Client: The binder covers an exposed strand edge and the helix beside it on my target, a thiamine-binding protein domain-containing protein from Acidobacteriota.

The target sequence is: MIAEFSIVPITGEESLSKYVAIILKEVKKSGLKYQLTPMATIVEGETDEVFDLIKKCHKIMKQYSNRVLTRVSIDDRGEDLNRMDKKVKSVLEKMDE

The starting minibinder is: QRTVEPAEYVEGRGEGYTFPIAVARVTEEDEHGVEVSYLFELELDATSDAGLAVFDLLRAMVRRSQEELAAQ

In silico complex, binder last:
């Protein structure tokens, strides 16, 4: 599955880059395939691995604020890994038609 | 051709808190066949640990979707 998520503790601060860095360290430790975008973190893995990671990251952010805004989007077909690469390949093939 | 159909808004419940879960069905057709996937979108603004139960609910909805696709 592919998940795109963002987790933001509401602290009154203008910059959130330190919190994004904490989450990215957890994502690296998980060993899951990931990509950082300007708006979110993308991970690819098995269902339980992805949910366990996101839940852990949300719980970590609760240490910084009682209010945590979490957004999760999931693209799931129940198929094997490497779907991020397969999606890019499919787009490139359609461009050559 | 990619088609996205909003399936429903689903409200999750736990410990007196309601949170929206949006579900959309995505159908992608091309010369290699038809692929169907589900997009699940959760926005959680939580002030308590009740928000952790939301991830269990969303996981259950995803697992049900996987089972439905496998039965096709």
């Amino acid at each position: 599955m592919i998940a795109e998520f963002s987790i933001v503790p509401i602290t009154g601060e203008e910059s959130l880059s330190k919190y994004v860095a904490i989450i990215l360290k957890e994502v690296k430790k998980s060993g899951l395939k990931y990509q950082l975008t300007p708006m979110a973190t993308i991970v690819e893995g098995e269902t339980d691995e992805v949910f366990d990671l996101i839940k852990k990251c949300h719980k970590i952010m609760k240490q910084y604020s009682n209010r945590v805004l979490t957004r999760v989007s999931i693209d799931d077909r129940g198929e094997d890994l490497n779907r991020m690469d397969k999606k890019v390949k499919s787009v490139l093939e359609k461009m050559d038609e | 051709q990619r088609t996205v159909e909003p399936a429903e808004y689903v409200e999750g419940r736990g410990e007196g808190y309601t949170f929206p879960i949006a579900v959309a069905r995505v159908t992608e057709e091309d010369e290699h066949g038809v692929e169907v996937s589900y997009l699940f979108e959760l926005e959680l603004d939580a002030t308590s640990d009740a928000g952790l139960a939301v991830f269990d609910l969303l996981r259950a909805m995803v697992r049900r979707s996987q089972e439905e696709l496998a039965a096709q």

What holds them together?

Consultant: The structures here are computed, not measured, so every effect on binding is a prediction too. The binder's third strand, from Y38 to A46, forms backbone hydrogen bonds along target V68 to D76. Its helix lays hydrophobic side chains over target F51, I54 and H58, with salt bridges alongside.

Client: What happens with binder substitutions T27V, L39R and F40Y?

Consultant: Predicted binding is greatly improved, and this mutant becomes the best design so far. Binder Y40 keeps phenylalanine's backbone pairing and packing with target I74, R39 only grazes that residue, and V27 has no lasting contact. Binder L58 now reaches target I74, E41 rests against target S73, and binder T47 gains a backbone hydrogen bond to target K62. A closer overall fit may explain the gain.

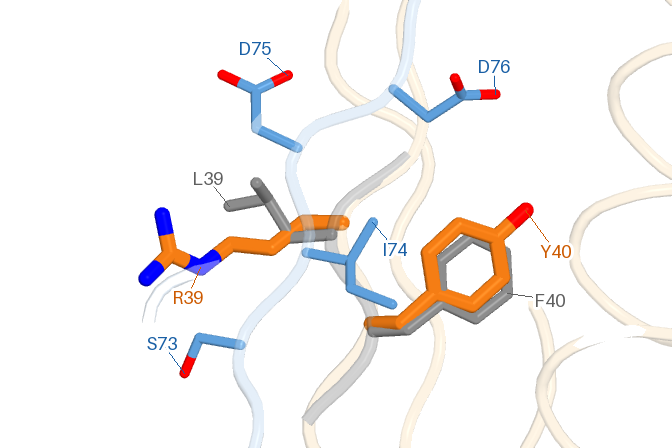
F40Y and L39R near target S73 to D76, with old side chains gray, new ones orange and target residues blue. Each close-up shows one of several predicted models, with close polar atoms joined by dashes; the text goes by what most predictions agree on, which may be fewer bonds.

Client: Building on that, what about R39E, A46S and T47S?

Consultant: Predicted binding is essentially unchanged, so these are not kept. Binder S46 preserves the backbone pairing with target V68. Binder E39 approaches the like charge of target D75, and S47 loses threonine's hold on target K62 and R67, apparently at little net cost.

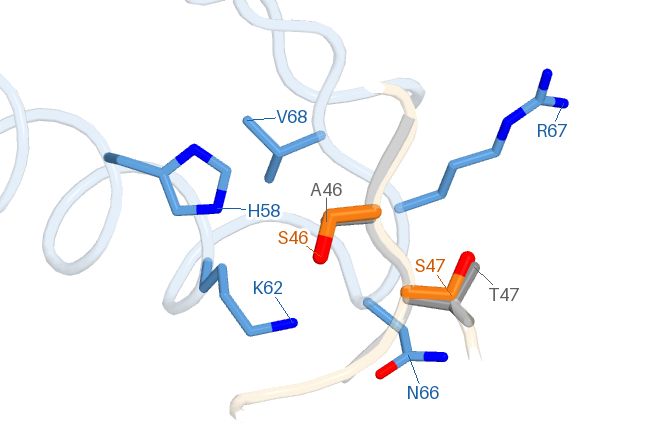
A46S and T47S beside target K62, N66, R67 and V68.

Client: How do E43A, D45T and V62W fare?

Consultant: They are expected to hurt badly. Binder T45 loses the salt bridge to target R67, while A43 still touches target R71. Where valine sat against target F51, tryptophan meets target M1, T47 and D76 instead. Either the lost charge pair or the added bulk could be responsible.

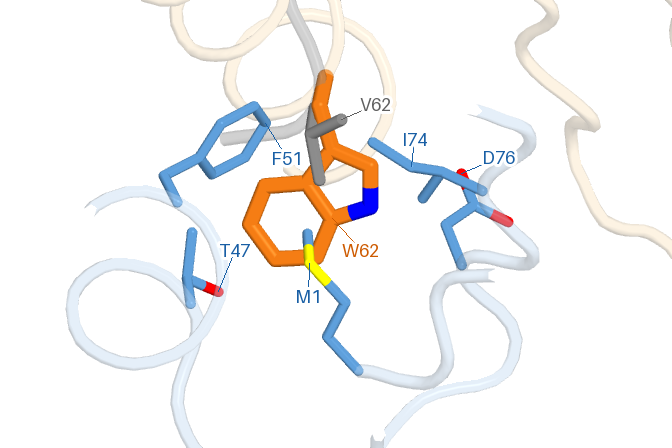
V62W among target M1, T47, F51 and D76.

Client: And Y40N, E41Q, L42A and R59E?

Consultant: This mutant scores far below the best design so far, and has no reliable placement on the target. The original residues touched target I74, S73 and V72 and formed salt bridges with target D48 and D52. Thinner packing along the strand is a plausible cause.

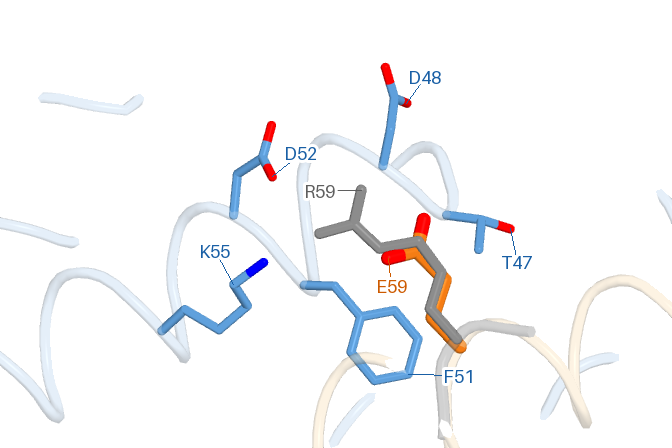
R59E with target D48, F51, D52 and K55.

Client: What do E35Q, A46Q and S48Y do?

Consultant: Predicted binding is reduced. Binder Q35 trades a salt bridge with target R77 for a hydrogen bond, and binder T47 leaves target R67. Binder Q46 adds contacts with target H58 and K62, and Y48 a backbone hydrogen bond to that lysine, but these seem not to compensate.

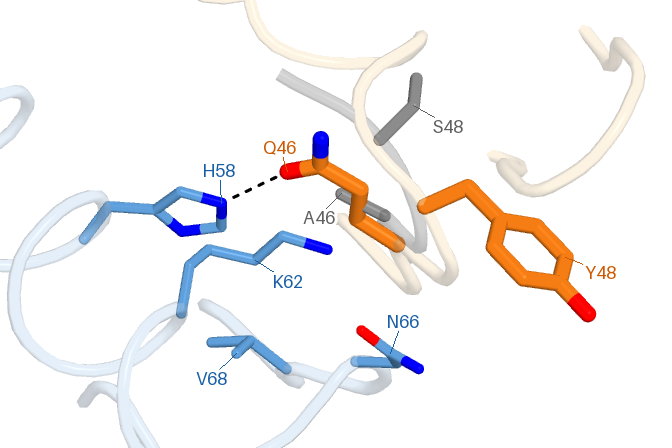
A46Q and S48Y near target H58, K62, N66 and V68.

Client: Suppose the substitutions are A7V, E43N, T47S and R59E.

Consultant: The mutant scores about level with the best design so far, which stays. Binder E59 still lies against target F51, but the salt bridges from positions 59 and 63 to the target's acidic patch disappear. They may be dispensable, or offset by new hydrogen bonds from binder N43 to target R71 and from S47 to target N66. Binder V7 makes no steady contact.

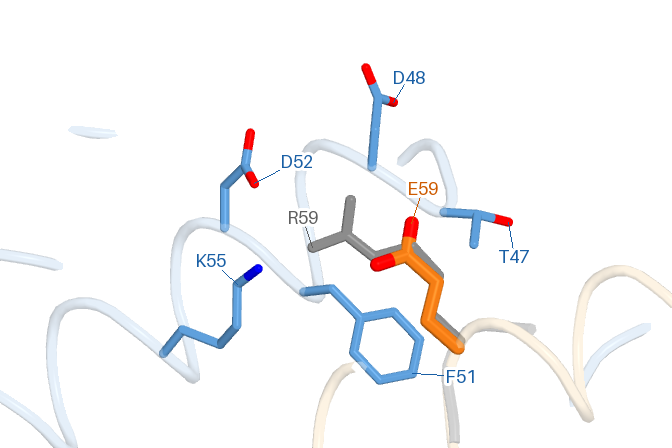
R59E alongside target T47, D48, F51 and D52.

Client: What about E35R, L42F, D45H and R63L?

Consultant: This is expected to be a much weaker binder. Salt bridges to target R77, R67 and D48 all go, and binder R35 puts a positive charge beside target R77. Binder F42 keeps leucine's contacts with target V72, so the charge changes look the likelier cause.

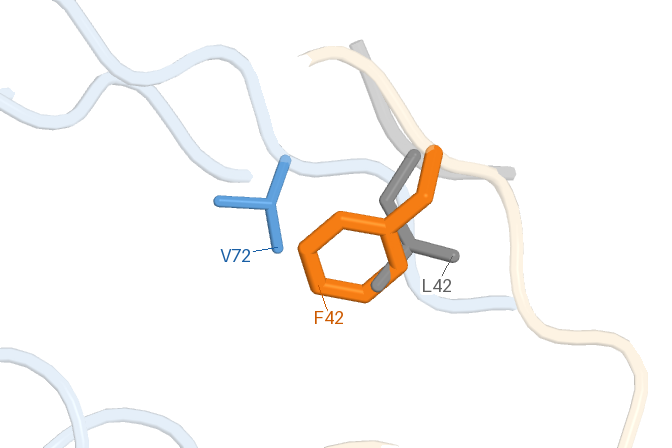
L42F beside target V72.

Client: How does the binder take L44V, S48W, F55S and L58A?

Consultant: Predicted binding drops sharply, with no dependable bound structure. Binder F55 had covered target I54, K55, H58 and T70, while L58 met target F51 and I74. Serine and alanine probably leave that space unfilled, although the other substitutions may contribute.

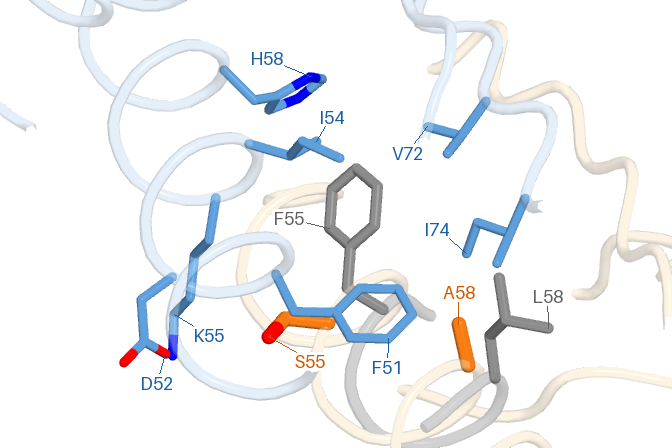
F55S and L58A facing target F51, I54, K55, H58 and I74.

Client: And A46T, S48L and Q66D?

Consultant: Together they are expected to hurt greatly, and the binder's position becomes uncertain. Binder Q66 had hydrogen-bonded to target T47 and D76; a shorter, negative aspartate might lose those bonds and repel the latter. Binder A46 had paired with target V68 and S48 only skimmed the surface, so their part is unclear.

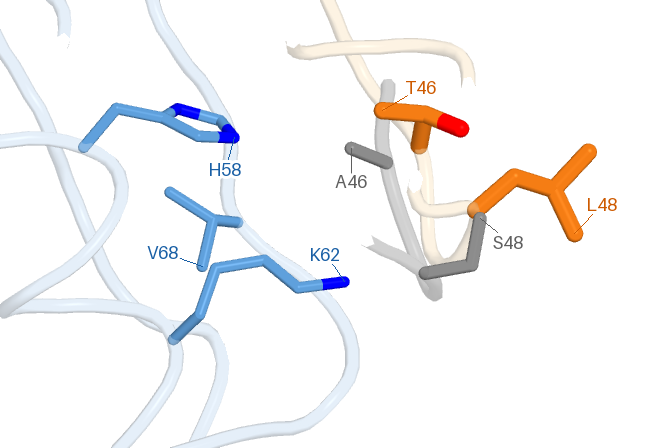
A46T and S48L near target H58, K62 and V68.

Client: What comes of S37N, Y38E and L52R?

Consultant: The mutant scores far below the best design so far, without a trustworthy complex to inspect. Binder S37 had touched target R77, Y38 paired with target D76, and L52 lay against target H58 and K59. Glutamate near an aspartate and arginine near a lysine could both be repelled.

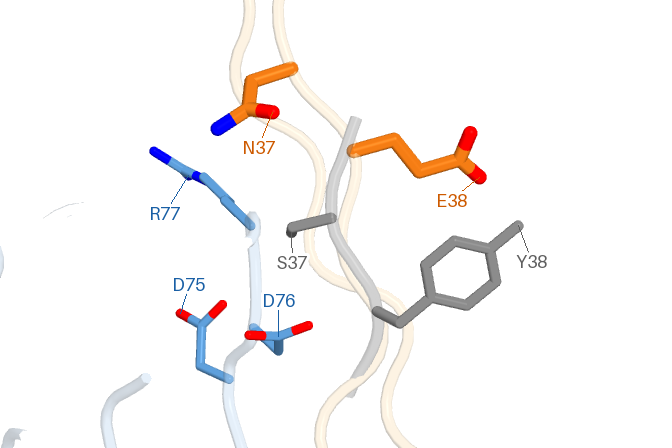
S37N and Y38E, overlaid on the earlier design's pose, by target D75, D76 and R77.

Client: What about P20T, H32D, S65K and E67A?

Consultant: They are expected to help, and this mutant is now the best design so far. None of these binder positions steadily touches the target before or after, so the contacts do not explain the gain.

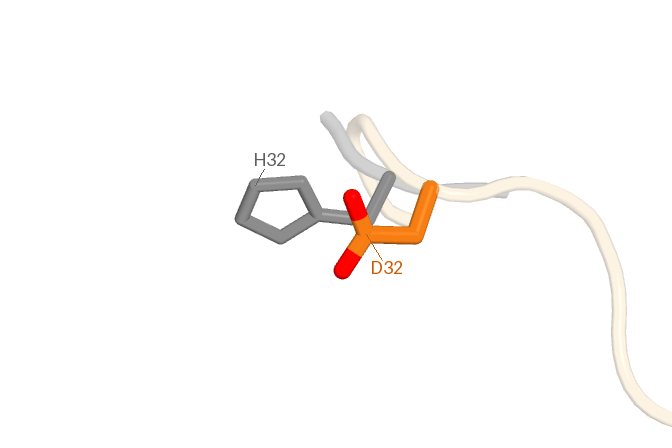
H32D, with no target residue close enough to draw.

Client: From that design, how do E43Q, L44F, V62A and R63D fare?

Consultant: Predicted binding is reduced. Binder D63 replaces a salt bridge to target D48 with a like-charge encounter, and Q43 loosens from target R71. Those changes may outweigh the new packing of binder F44 against target H58 and T70. Binder A62 still reaches target F51.

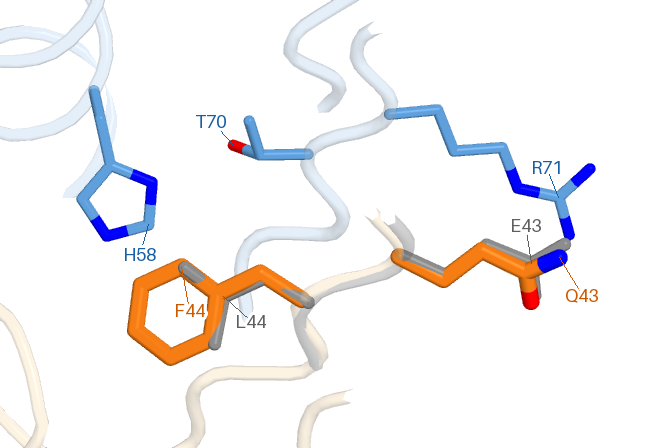
L44F and E43Q beside target H58, T70 and R71.

Client: And E28Q, E35P, Y38R and L58A?

Consultant: A far weaker binder is expected. Binder P35 gives up the salt bridge to target R77, and proline may also distort the strand. Binder A58 retains target F51 but loses I74. Binder R38 keeps the backbone pairing with target D76, and position 28 remains out of steady contact.

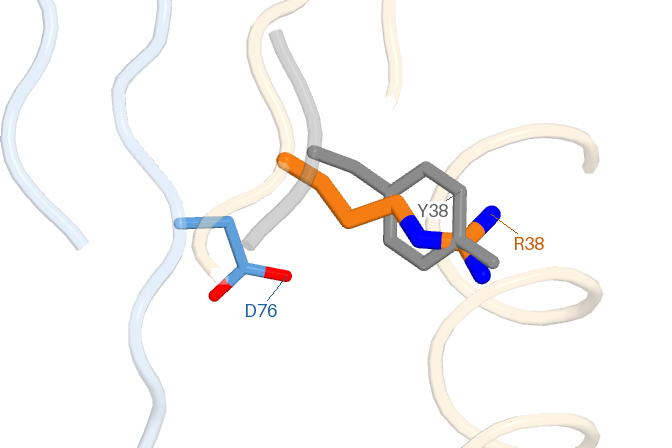
Y38R next to target D76.

Client: What is the effect of D45R, L52F, R63M and L69Y?

Consultant: This mutant scores below the best design so far. Salt bridges to target R67 and D48 vanish, and binder R45 sits near the positive target R71. Extra packing, from binder F52 to target K55 and from Y69 to target G78, seems insufficient to offset that.

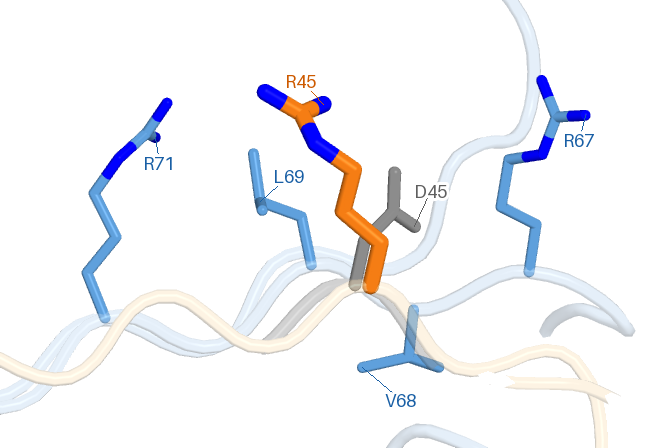
D45R among target R67, V68, L69 and R71.

Client: How about L44F, L52F, F55R and R63K?

Consultant: Predicted binding is greatly reduced, and no convincing arrangement emerges. Binder R55 would put a charge where phenylalanine nestled against target I54, K55 and H58, a likely mismatch. Larger rings at binder 44 and 52 might crowd that area, and whether K63 could keep the salt bridge to target D48 is unknown.

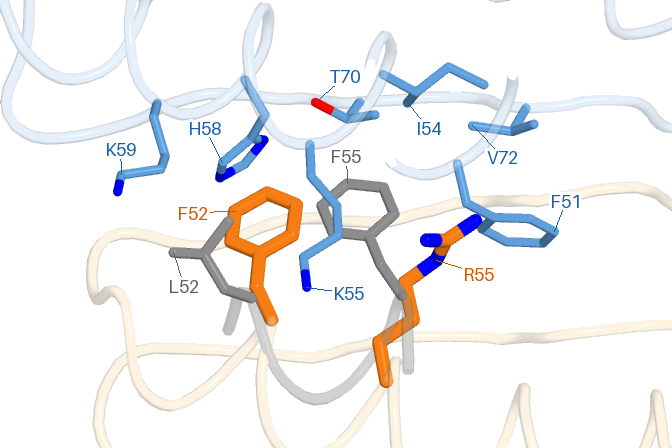
F55R and L52F, overlaid on the earlier design's pose, near target I54, K55, H58 and K59.

Client: What happens with A7V, E28D and Y40F?

Consultant: Predicted binding stays about the same, so they are not adopted. Binder V7 and D28 lack steady contacts, and F40 meets target I74 just as tyrosine does. This suggests the tyrosine hydroxyl adds little.

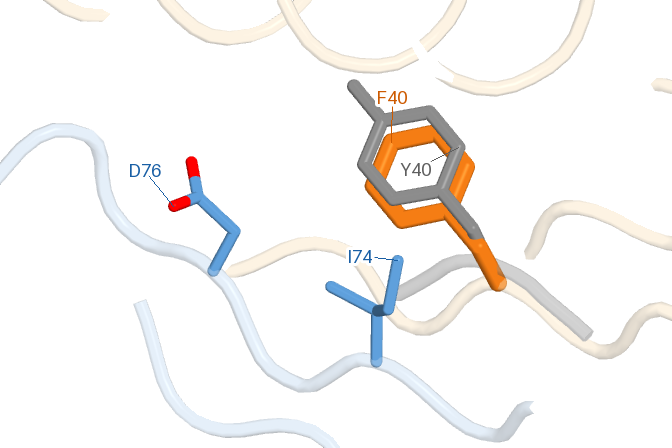
Y40F beside target I74 and D76.

Client: Which design is best overall?

Consultant: The one carrying T27V, L39R and F40Y together with P20T, H32D, S65K and E67A. It is expected to be a much stronger binder than the start, and its interface is modelled with confidence.

Its sequence is: QRTVEPAEYVEGRGEGYTFTIAVARVVEEDEDGVEVSYRYELELDATSDAGLAVFDLLRAMVRRKQAELAAQ

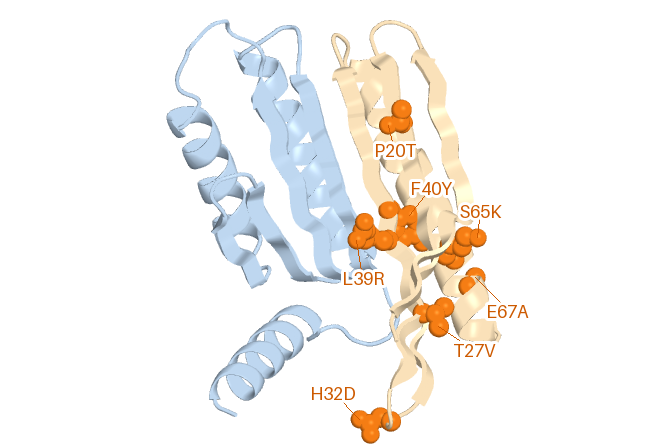
The final complex, with the target pale blue, the binder pale orange and side chains that differ from the start as orange spheres.

Client: So what does this target want from a binder?

Consultant: The predictions favor a strand that pairs through binder positions 38, 40, 42, 44 and 46, with either phenylalanine or tyrosine at 40 against target I74 and leucine at 42 against target V72. Acids at binder 35 and 45 meet target R77 and R67, and every mutant replacing either scores lower.

On the binder helix, they favor hydrophobic L52, F55, L58 and V62 over the target's patch around F51, I54 and H58, with R63 near target D48 and a neutral, hydrogen-bonding Q66 near target D76. Binder positions 39, 47 and 59 appear more forgiving.

They argue against shrinking or charging that hydrophobic face, and against like charges beside target R77, R71 or, from binder position 63, D48. Because the substitutions come in groups, each position's role remains an inference.